User: The target is a Rap1a immunity protein domain-containing protein from Hyphomicrobiales, possibly just one domain of it.

Target sequence: MPHLPRLSSGRSQALGLALSLLAGTQANAQSAGDVLDKMTPEQSTSYINGVVEGLAYARWLQDKPDRTGMACIYDWNYGDDAKANSRRLIAWLERHPDKPVGALVHTLIKKDCGA

Starting nanobody, numbered sequentially: EVQLLESGGGLVQPGGSLRLSCAASGRTRTVHGMAWFRQAPGKERELVSEILLLDVTNYADSVKGRFTISRDNSKNTLYLQMNSLKPEDTAVYYCNAKKYSGSSKYDYWGQGTLVTVSS

Computed backbone of the complex, before any changes:
């Protein structure tokens, strides 16, 4: 087991320092606006496909050994309806520039492939 | 901040072919969508074809099967291959690029190239 760091006896100074460090350094998920405004088309495509494949793997971990949900998600992005699904996703990204891409993709996949 | 220059228009007989080009310059790195529009005399500008993010393509019903849109990102150039041309395809053809800045969506337009299809 890793050892917890020992805190000094200076109560107010130690607490103030720890809180200030935590407040300044949070990473955030890429928003729809980040994908549309700050990425090249190639970067945006790679990011979106990565999100979809991550959701598919997470669905398999939840459902194993049943692969039906994971297969639906792969077909959603790469199957016969992929063009129509991508069109719906693009419209959704444009409408919600402040939302994380993962949340927007998940919403459409849940609608089409269930929970 | 994005400049678009169309070329390849001209006079052609019905059944003929033309290839339009649109060279994009300026801040093109984050241009996610490009399109061809056309405007015939006395009519409103209409979408002919577009390429969106994820390589999604769309075509107007009137050109589907005859026109093919393509994009070469290494040259920042959009193409429209027009086959089996009809007199009703006569119009000024405009290149369009779509870009975002923050939450705002912007369209950039070229000056157009004239396509005339006549007997």

How does the nanobody sit?

Model: Its CDR1 loop lies along target residues 35 to 41, CDR2 meets helical positions including Ser44, Ile48, Arg87 and Ile90, and CDR3 reaches Leu36, Asp37 and Glu94. All structures and binding outcomes here are computed, not measured.

User: Every swap is in the nanobody, and each variant is compared with the running best, initially the starting design. What about leucine 53 to histidine? Leu53 rests against target Ser44 and Ile90.

Model: The modelled interface deteriorates sharply, and no reliable pose emerges. A polar ring probably suits this partly greasy patch poorly.

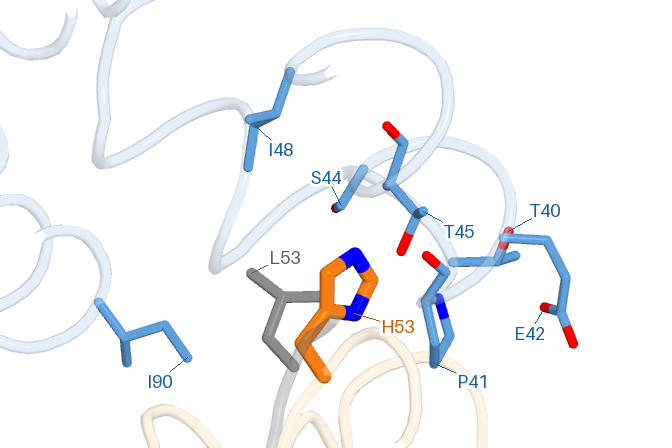
Leucine 53 to histidine overlaid on the earlier pose near target Ser44 and Ile90, with the old side chain gray, the new orange and target residues blue. Only one of the repeated predictions is pictured each time, with dashes for its possible hydrogen bonds; the text counts only contacts that most of the models share.

User: Arginine 29 to serine, histidine 32 to leucine and tyrosine 100 to methionine? Arg29 touches target Thr40, His32 hydrogen-bonds to the target backbone, and Tyr100 contacts Leu36, Asp37 and Glu94.

Model: The calculation strongly disfavors this variant and leaves its placement uncertain. Leucine cannot make histidine's side-chain hydrogen bonds, but any of the swaps could be responsible.

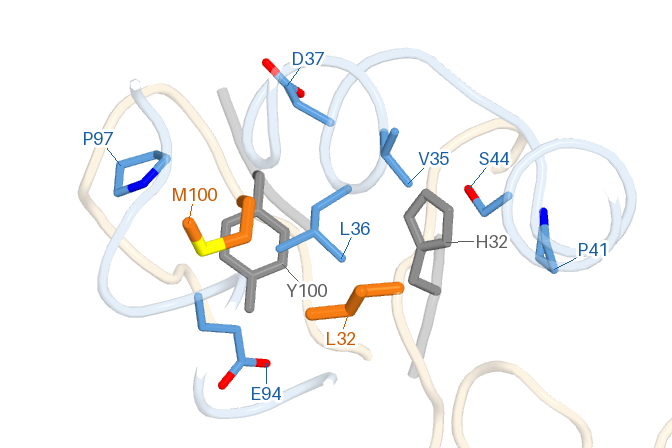
Histidine 32 to leucine and tyrosine 100 to methionine, near target Leu36 and Glu94.

User: Glycine 33 to arginine? Gly33 has no lasting contact with the target.

Model: This is predicted to bind much more tightly and becomes the running best. Arg33 has no lasting contact either, while Leu53 gains target Ile48 and Gly102 loses its bond to Asp37. The contacts don't explain so large a gain.

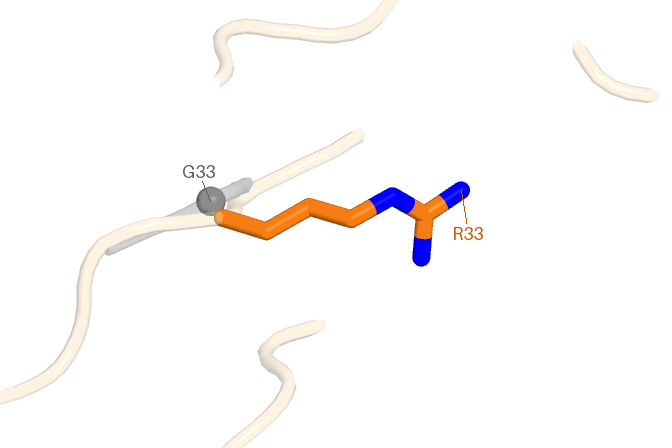
Glycine 33 to arginine, with no target residue near enough to draw.

User: Tyrosine 100 to phenylalanine? Tyr100 lies against target Leu36 and Glu94, hydrogen-bonding to the latter.

Model: Predicted affinity is essentially unchanged, so the running best stays. Phe100 keeps the packing, and Arg33 forms a salt bridge with Glu94, perhaps compensating for the missing hydroxyl.

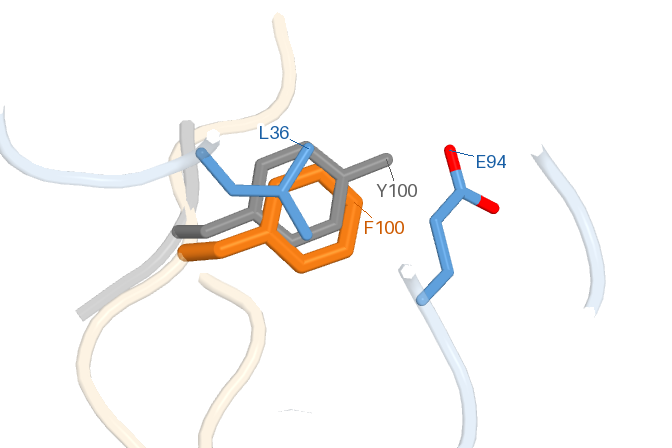
Tyrosine 100 to phenylalanine, beside target Leu36 and Glu94.

User: Arginine 29 to serine with tyrosine 100 to arginine? Arg29 touches target Thr40 and bonds to Lys38's backbone; Tyr100 meets Leu36 and Glu94.

Model: The pair is predicted to destabilize the complex greatly. Arg100 pairs with target Asp37, but Ser29 only grazes the surface, and His32 and Leu53 lose contacts. Those losses may outweigh the new salt bridge.

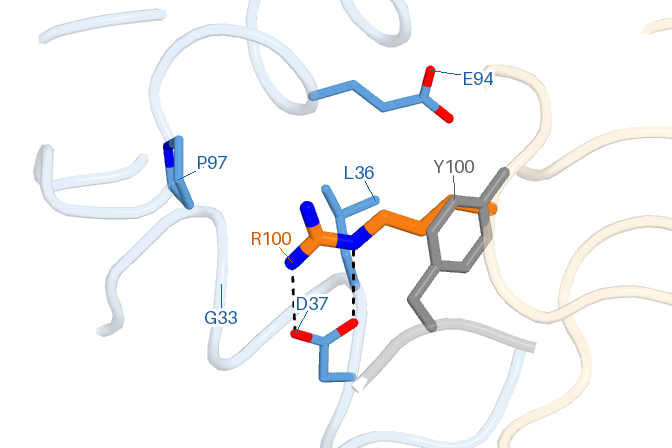
Tyrosine 100 to arginine near target Asp37 and Glu94, with the old binder overlaid on the new pose.

User: Leucine 53 to arginine and tyrosine 100 to methionine? Leu53 now nestles among target Val35, Ile48 and Ile90, while Tyr100 meets Leu36 and Glu94.

Model: Binding is predicted to be far weaker, with no trustworthy pose. Burying a charge among hydrophobic residues is a plausible cause, though methionine may contribute.

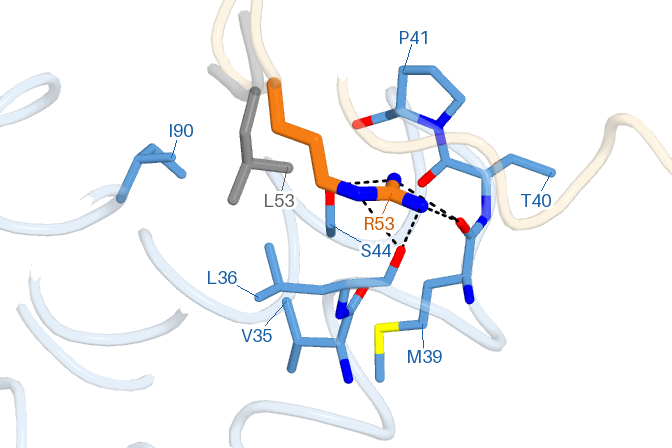
Leucine 53 to arginine, near target Val35 and Ile90.

User: Histidine 32 to lysine with tyrosine 100 to phenylalanine? His32 bonds to target Ser44 and the Val35 and Met39 backbone; Tyr100 bonds to Glu94.

Model: A large drop in affinity is expected, and the model settles on no arrangement. Phe100 alone is neutral, which casts suspicion on lysine.

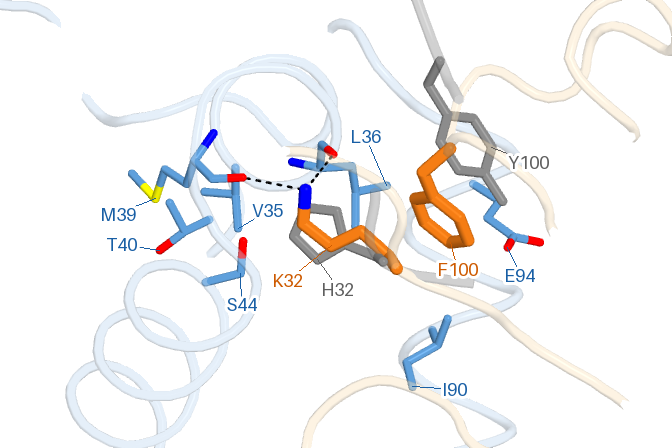
Histidine 32 to lysine and tyrosine 100 to phenylalanine, near target Ser44 and Glu94.

User: Threonine 30 to asparagine, tyrosine 100 to phenylalanine and lysine 105 to leucine? Thr30 touches target Asp37 and Lys38, Tyr100 meets Leu36 and Glu94, and Lys105 brushes Glu94.

Model: The calculation disfavors the combination. Asn30 adds a bond to Asp37 but leaves Lys38, Leu105 makes no lasting contact, and Leu53 loses Ile48. Reduced packing may be the cost.

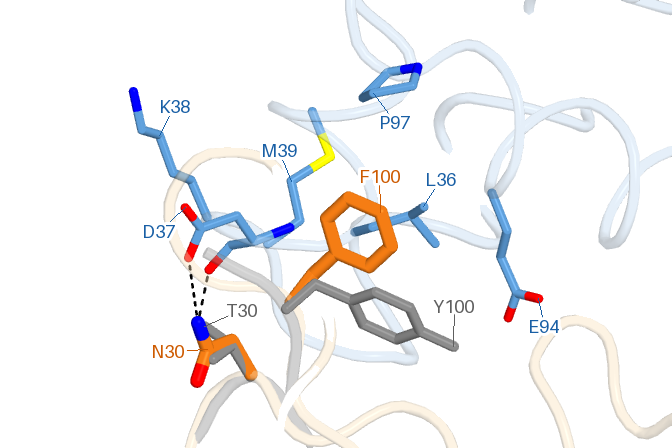
Threonine 30 to asparagine and tyrosine 100 to phenylalanine, near target Asp37 and Glu94.

User: Histidine 32 to lysine, asparagine 58 to aspartate and tyrosine 100 to leucine? The originals hydrogen-bond to target Ser44, Arg87 and Glu94, respectively.

Model: Here the modelled interface deteriorates severely, leaving no dependable pose. Lysine is again a suspect, but its effect can't be separated.

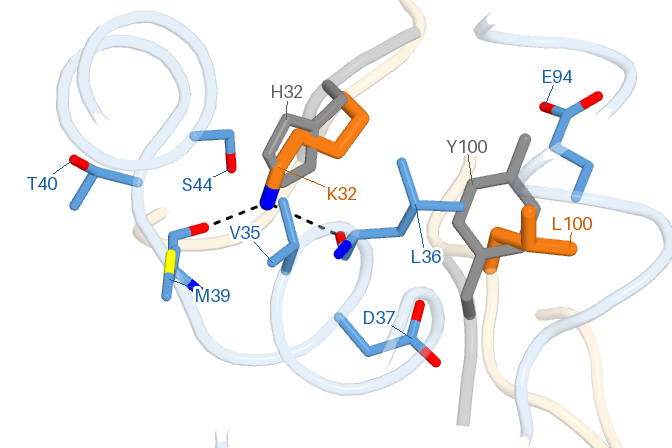
Histidine 32 to lysine and tyrosine 100 to leucine, near target Leu36, Ser44 and Glu94.

User: Arginine 29 to phenylalanine, threonine 57 to leucine and asparagine 58 to glycine? Arg29 bonds to target Lys38's backbone, and the other two bond to Arg87.

Model: These are expected to reduce affinity greatly, and the pose is unresolved. Removing hydrogen-bonding side chains from two loops may be too costly.

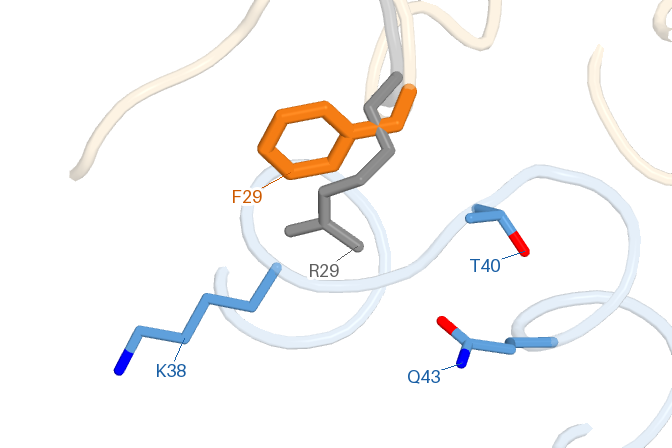
Arginine 29 to phenylalanine, near target Lys38, Thr40 and Gln43.

User: Histidine 32 to lysine, asparagine 58 to aspartate and tyrosine 100 to phenylalanine? Again, the originals bond to target Ser44, Arg87 and Glu94.

Model: The variant is heavily disfavored by the calculation. Asp58 makes a salt bridge with Arg87, but Lys32 lacks the Ser44 bond and Phe100 leaves Leu36. Packing on Ile48 and Ile90 also thins, suggesting a poorer overall fit.

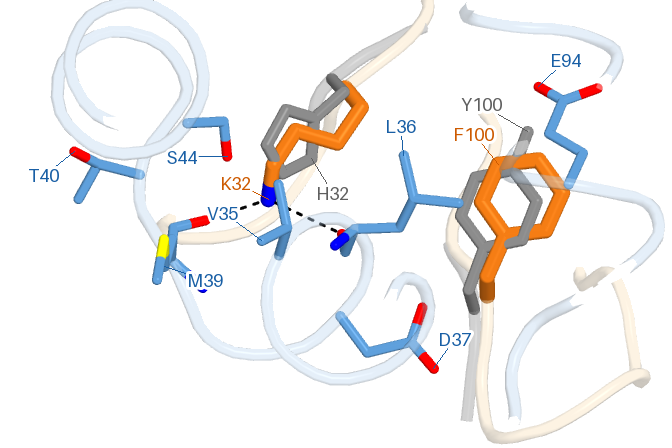
Histidine 32 to lysine and tyrosine 100 to phenylalanine, around target Leu36, Ser44 and Glu94.

User: Leucine 52 to phenylalanine, leucine 53 to phenylalanine and serine 101 to aspartate? Both leucines touch target Ile90, and Ser101 skims Asp37.

Model: The modelled interface holds about level, and nothing is carried forward. Phe52 keeps Ile90 and Phe53 spreads onto Leu36, Pro41 and Ser44, but Asp101 sits near the similarly charged Asp37. Repulsion may cancel better packing.

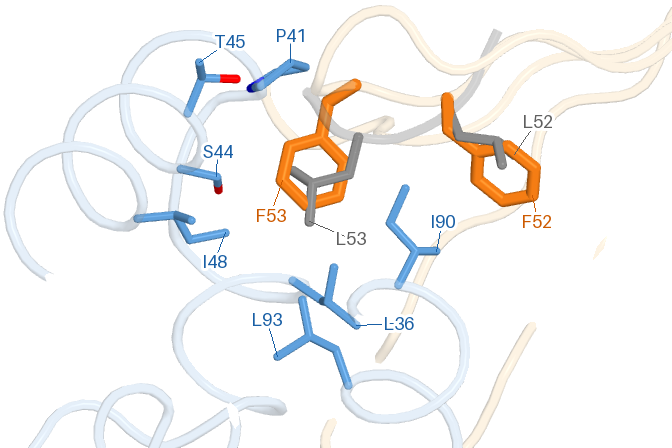
Leucines 52 and 53 to phenylalanine, near target Pro41, Ile48 and Ile90.

User: Leucine 53 to phenylalanine with tyrosine 100 to phenylalanine? Leu53 contacts target Val35, Ile48 and Ile90; Tyr100 contacts Leu36 and Glu94.

Model: This pair is predicted to stabilize the complex, and both swaps enter the running best. Phe53 covers target Leu36, Pro41, Ser44 and Ile90, Leu54 gains contacts, and Arg33 bridges to Glu94. Since Phe100 alone is neutral, the larger hydrophobic side chain at 53 probably helps.

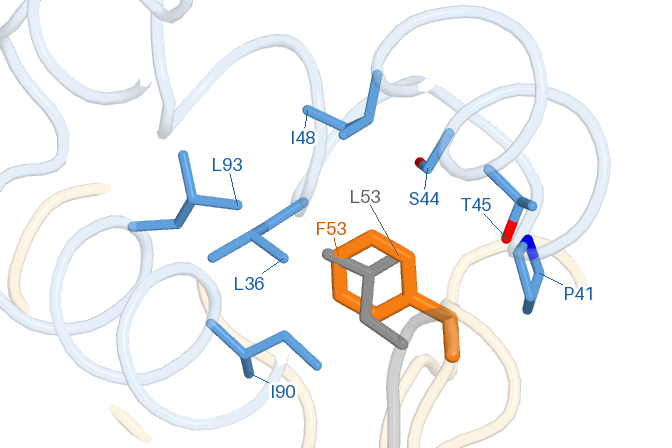
Leucine 53 to phenylalanine, among target Leu36, Pro41, Ser44 and Ile90.

User: Histidine 32 to lysine, asparagine 58 to aspartate and aspartate 107 to serine? His32 bonds to target Ser44 and Leu36's backbone, Asn58 bonds to Arg87, and Asp107 has no lasting contact.

Model: Weaker binding is predicted. Lys32 reaches more of the target backbone and Asp58 pairs with Arg87, while Ser107 stays clear. Losing the Ser44 bond may matter more.

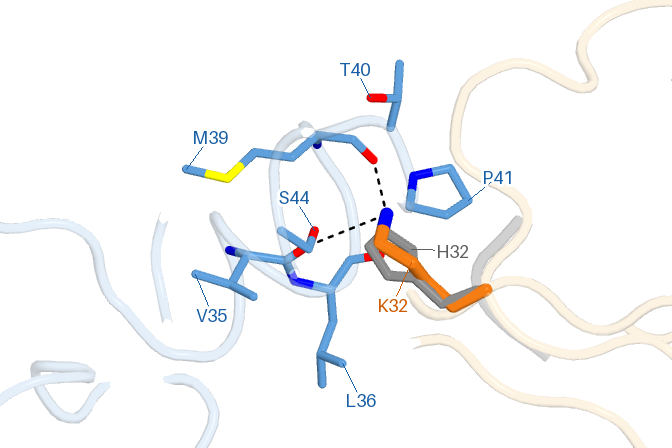
Histidine 32 to lysine, near target Leu36, Met39 and Ser44.

User: And histidine 32 to lysine alone, starting from those same histidine contacts?

Model: It is expected to reduce affinity substantially. Lys32 bonds to the backbone of target Val35, Leu36 and Met39 but merely rests against Ser44. Histidine's compact ring seems to fit better than a flexible, charged chain.

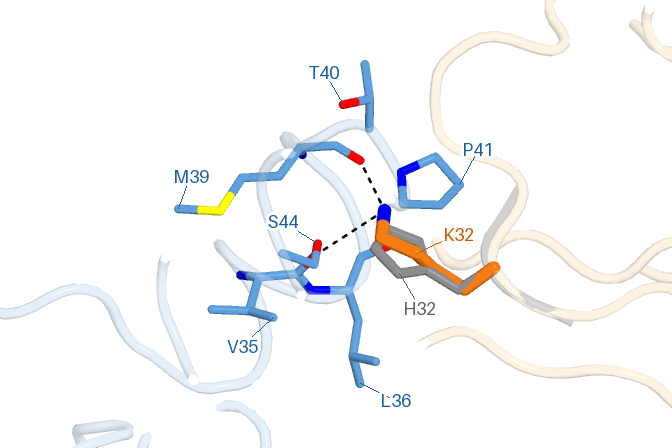
Histidine 32 to lysine, beside target Val35, Leu36, Met39 and Ser44.

User: Threonine 57 to isoleucine? Thr57 bonds to target Arg87 through its own backbone.

Model: The calculation shows no real preference, so threonine stays. Ile57 keeps the bond, presumably because it needs no particular side chain.

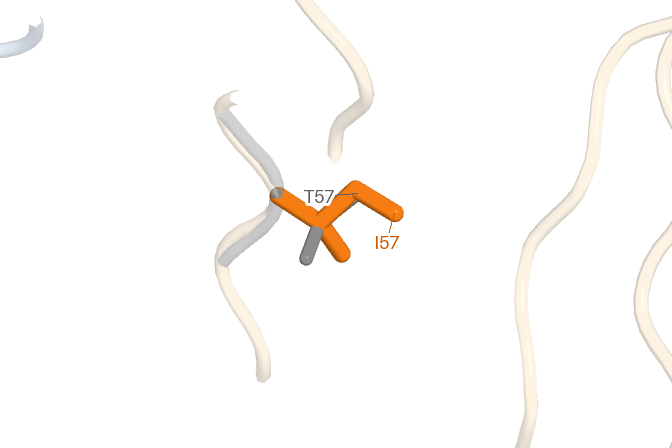
Threonine 57 to isoleucine, with no target residue within drawing range.

User: Aspartate 55 to asparagine? Asp55 only brushes target Lys83.

Model: Predicted binding hardly moves, and the swap is dropped. Asn55 is equally peripheral, so the charge apparently matters little.

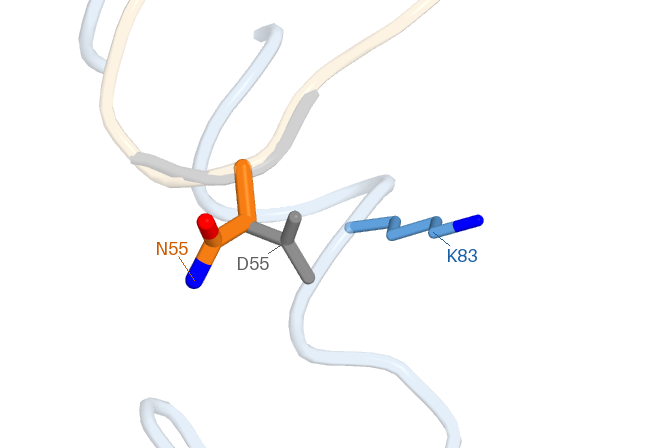
Aspartate 55 to asparagine, near target Lys83.

User: Histidine 32 to lysine with just asparagine 58 to aspartate? The originals bond to target Ser44 and Arg87, respectively.

Model: The modelled interface deteriorates, though less than with lysine alone. The Ser44 bond disappears again, and Asp58's salt bridge with Arg87 probably offsets part of the loss.

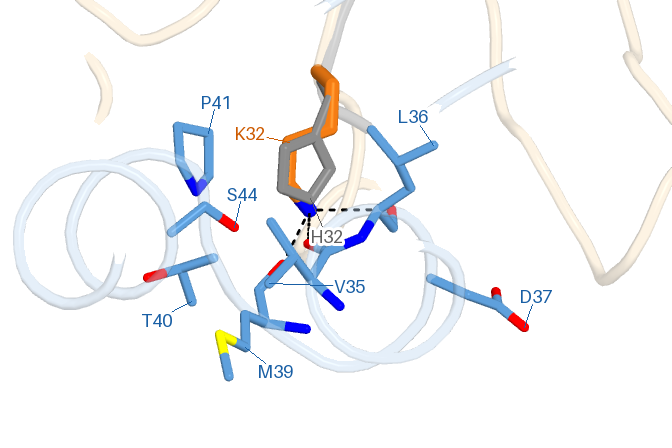
Histidine 32 to lysine, near target Leu36, Pro41 and Ser44.

User: Aspartate 55 to glycine, asparagine 58 to aspartate and lysine 105 to leucine? Asp55 skims target Lys83, Asn58 bonds to Arg87, and Lys105 has no lasting contact.

Model: Together they are expected to enhance affinity, and all join the running best. Asp58 pairs with Arg87, while Gly55 and Leu105 remain marginal, and Thr30, Arg33 and Phe100 gain packing. The salt bridge is a plausible contributor, though no swap here is tested alone.

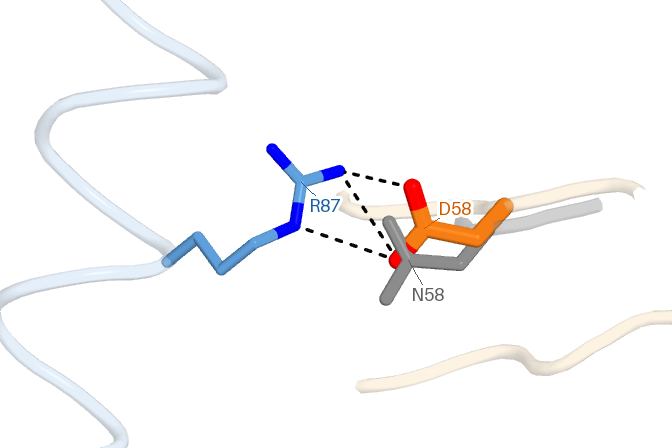
Asparagine 58 to aspartate, beside target Arg87.

User: Which design is best overall?

Model: That last variant, which carries Arg33, Phe53, Gly55, Asp58, Phe100 and Leu105. It is predicted to bind much more tightly than the start, with a confidently modelled interface.

Final sequence: EVQLLESGGGLVQPGGSLRLSCAASGRTRTVHRMAWFRQAPGKERELVSEILFLGVTDYADSVKGRFTISRDNSKNTLYLQMNSLKPEDTAVYYCNAKKFSGSSLYDYWGQGTLVTVSS

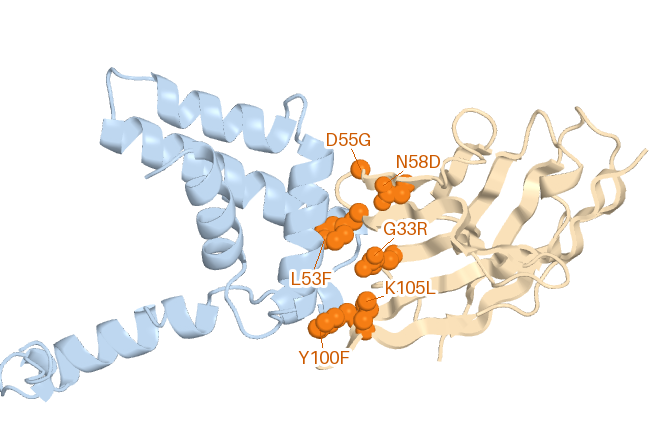
The final complex, with the target pale blue, the binder pale orange and side chains that differ from the start as orange spheres.

User: What does this target want from a binder?

Model: The predictions favor hydrophobic side chains in CDR2, with Phe53 spanning target Leu36, Pro41, Ser44, Ile48 and Ile90, flanked by Leu52 and Leu54. They favor keeping binder His32 against target Ser44 and the nearby backbone, with Arg29 and Thr30 alongside. Binder Arg33 brings the largest predicted gain and eventually pairs with target Glu94, while Asp58 complements target Arg87. Either tyrosine or phenylalanine serves at binder position 100, over target Leu36, and positions 55 and 57 appear tolerant.

The calculation disfavors lysine at binder position 32 and histidine at 53. With less certainty, because other swaps accompany them, it also argues against arginine at 53, replacing Arg29, losing the aromatic ring at 100 and placing an acid beside target Asp37.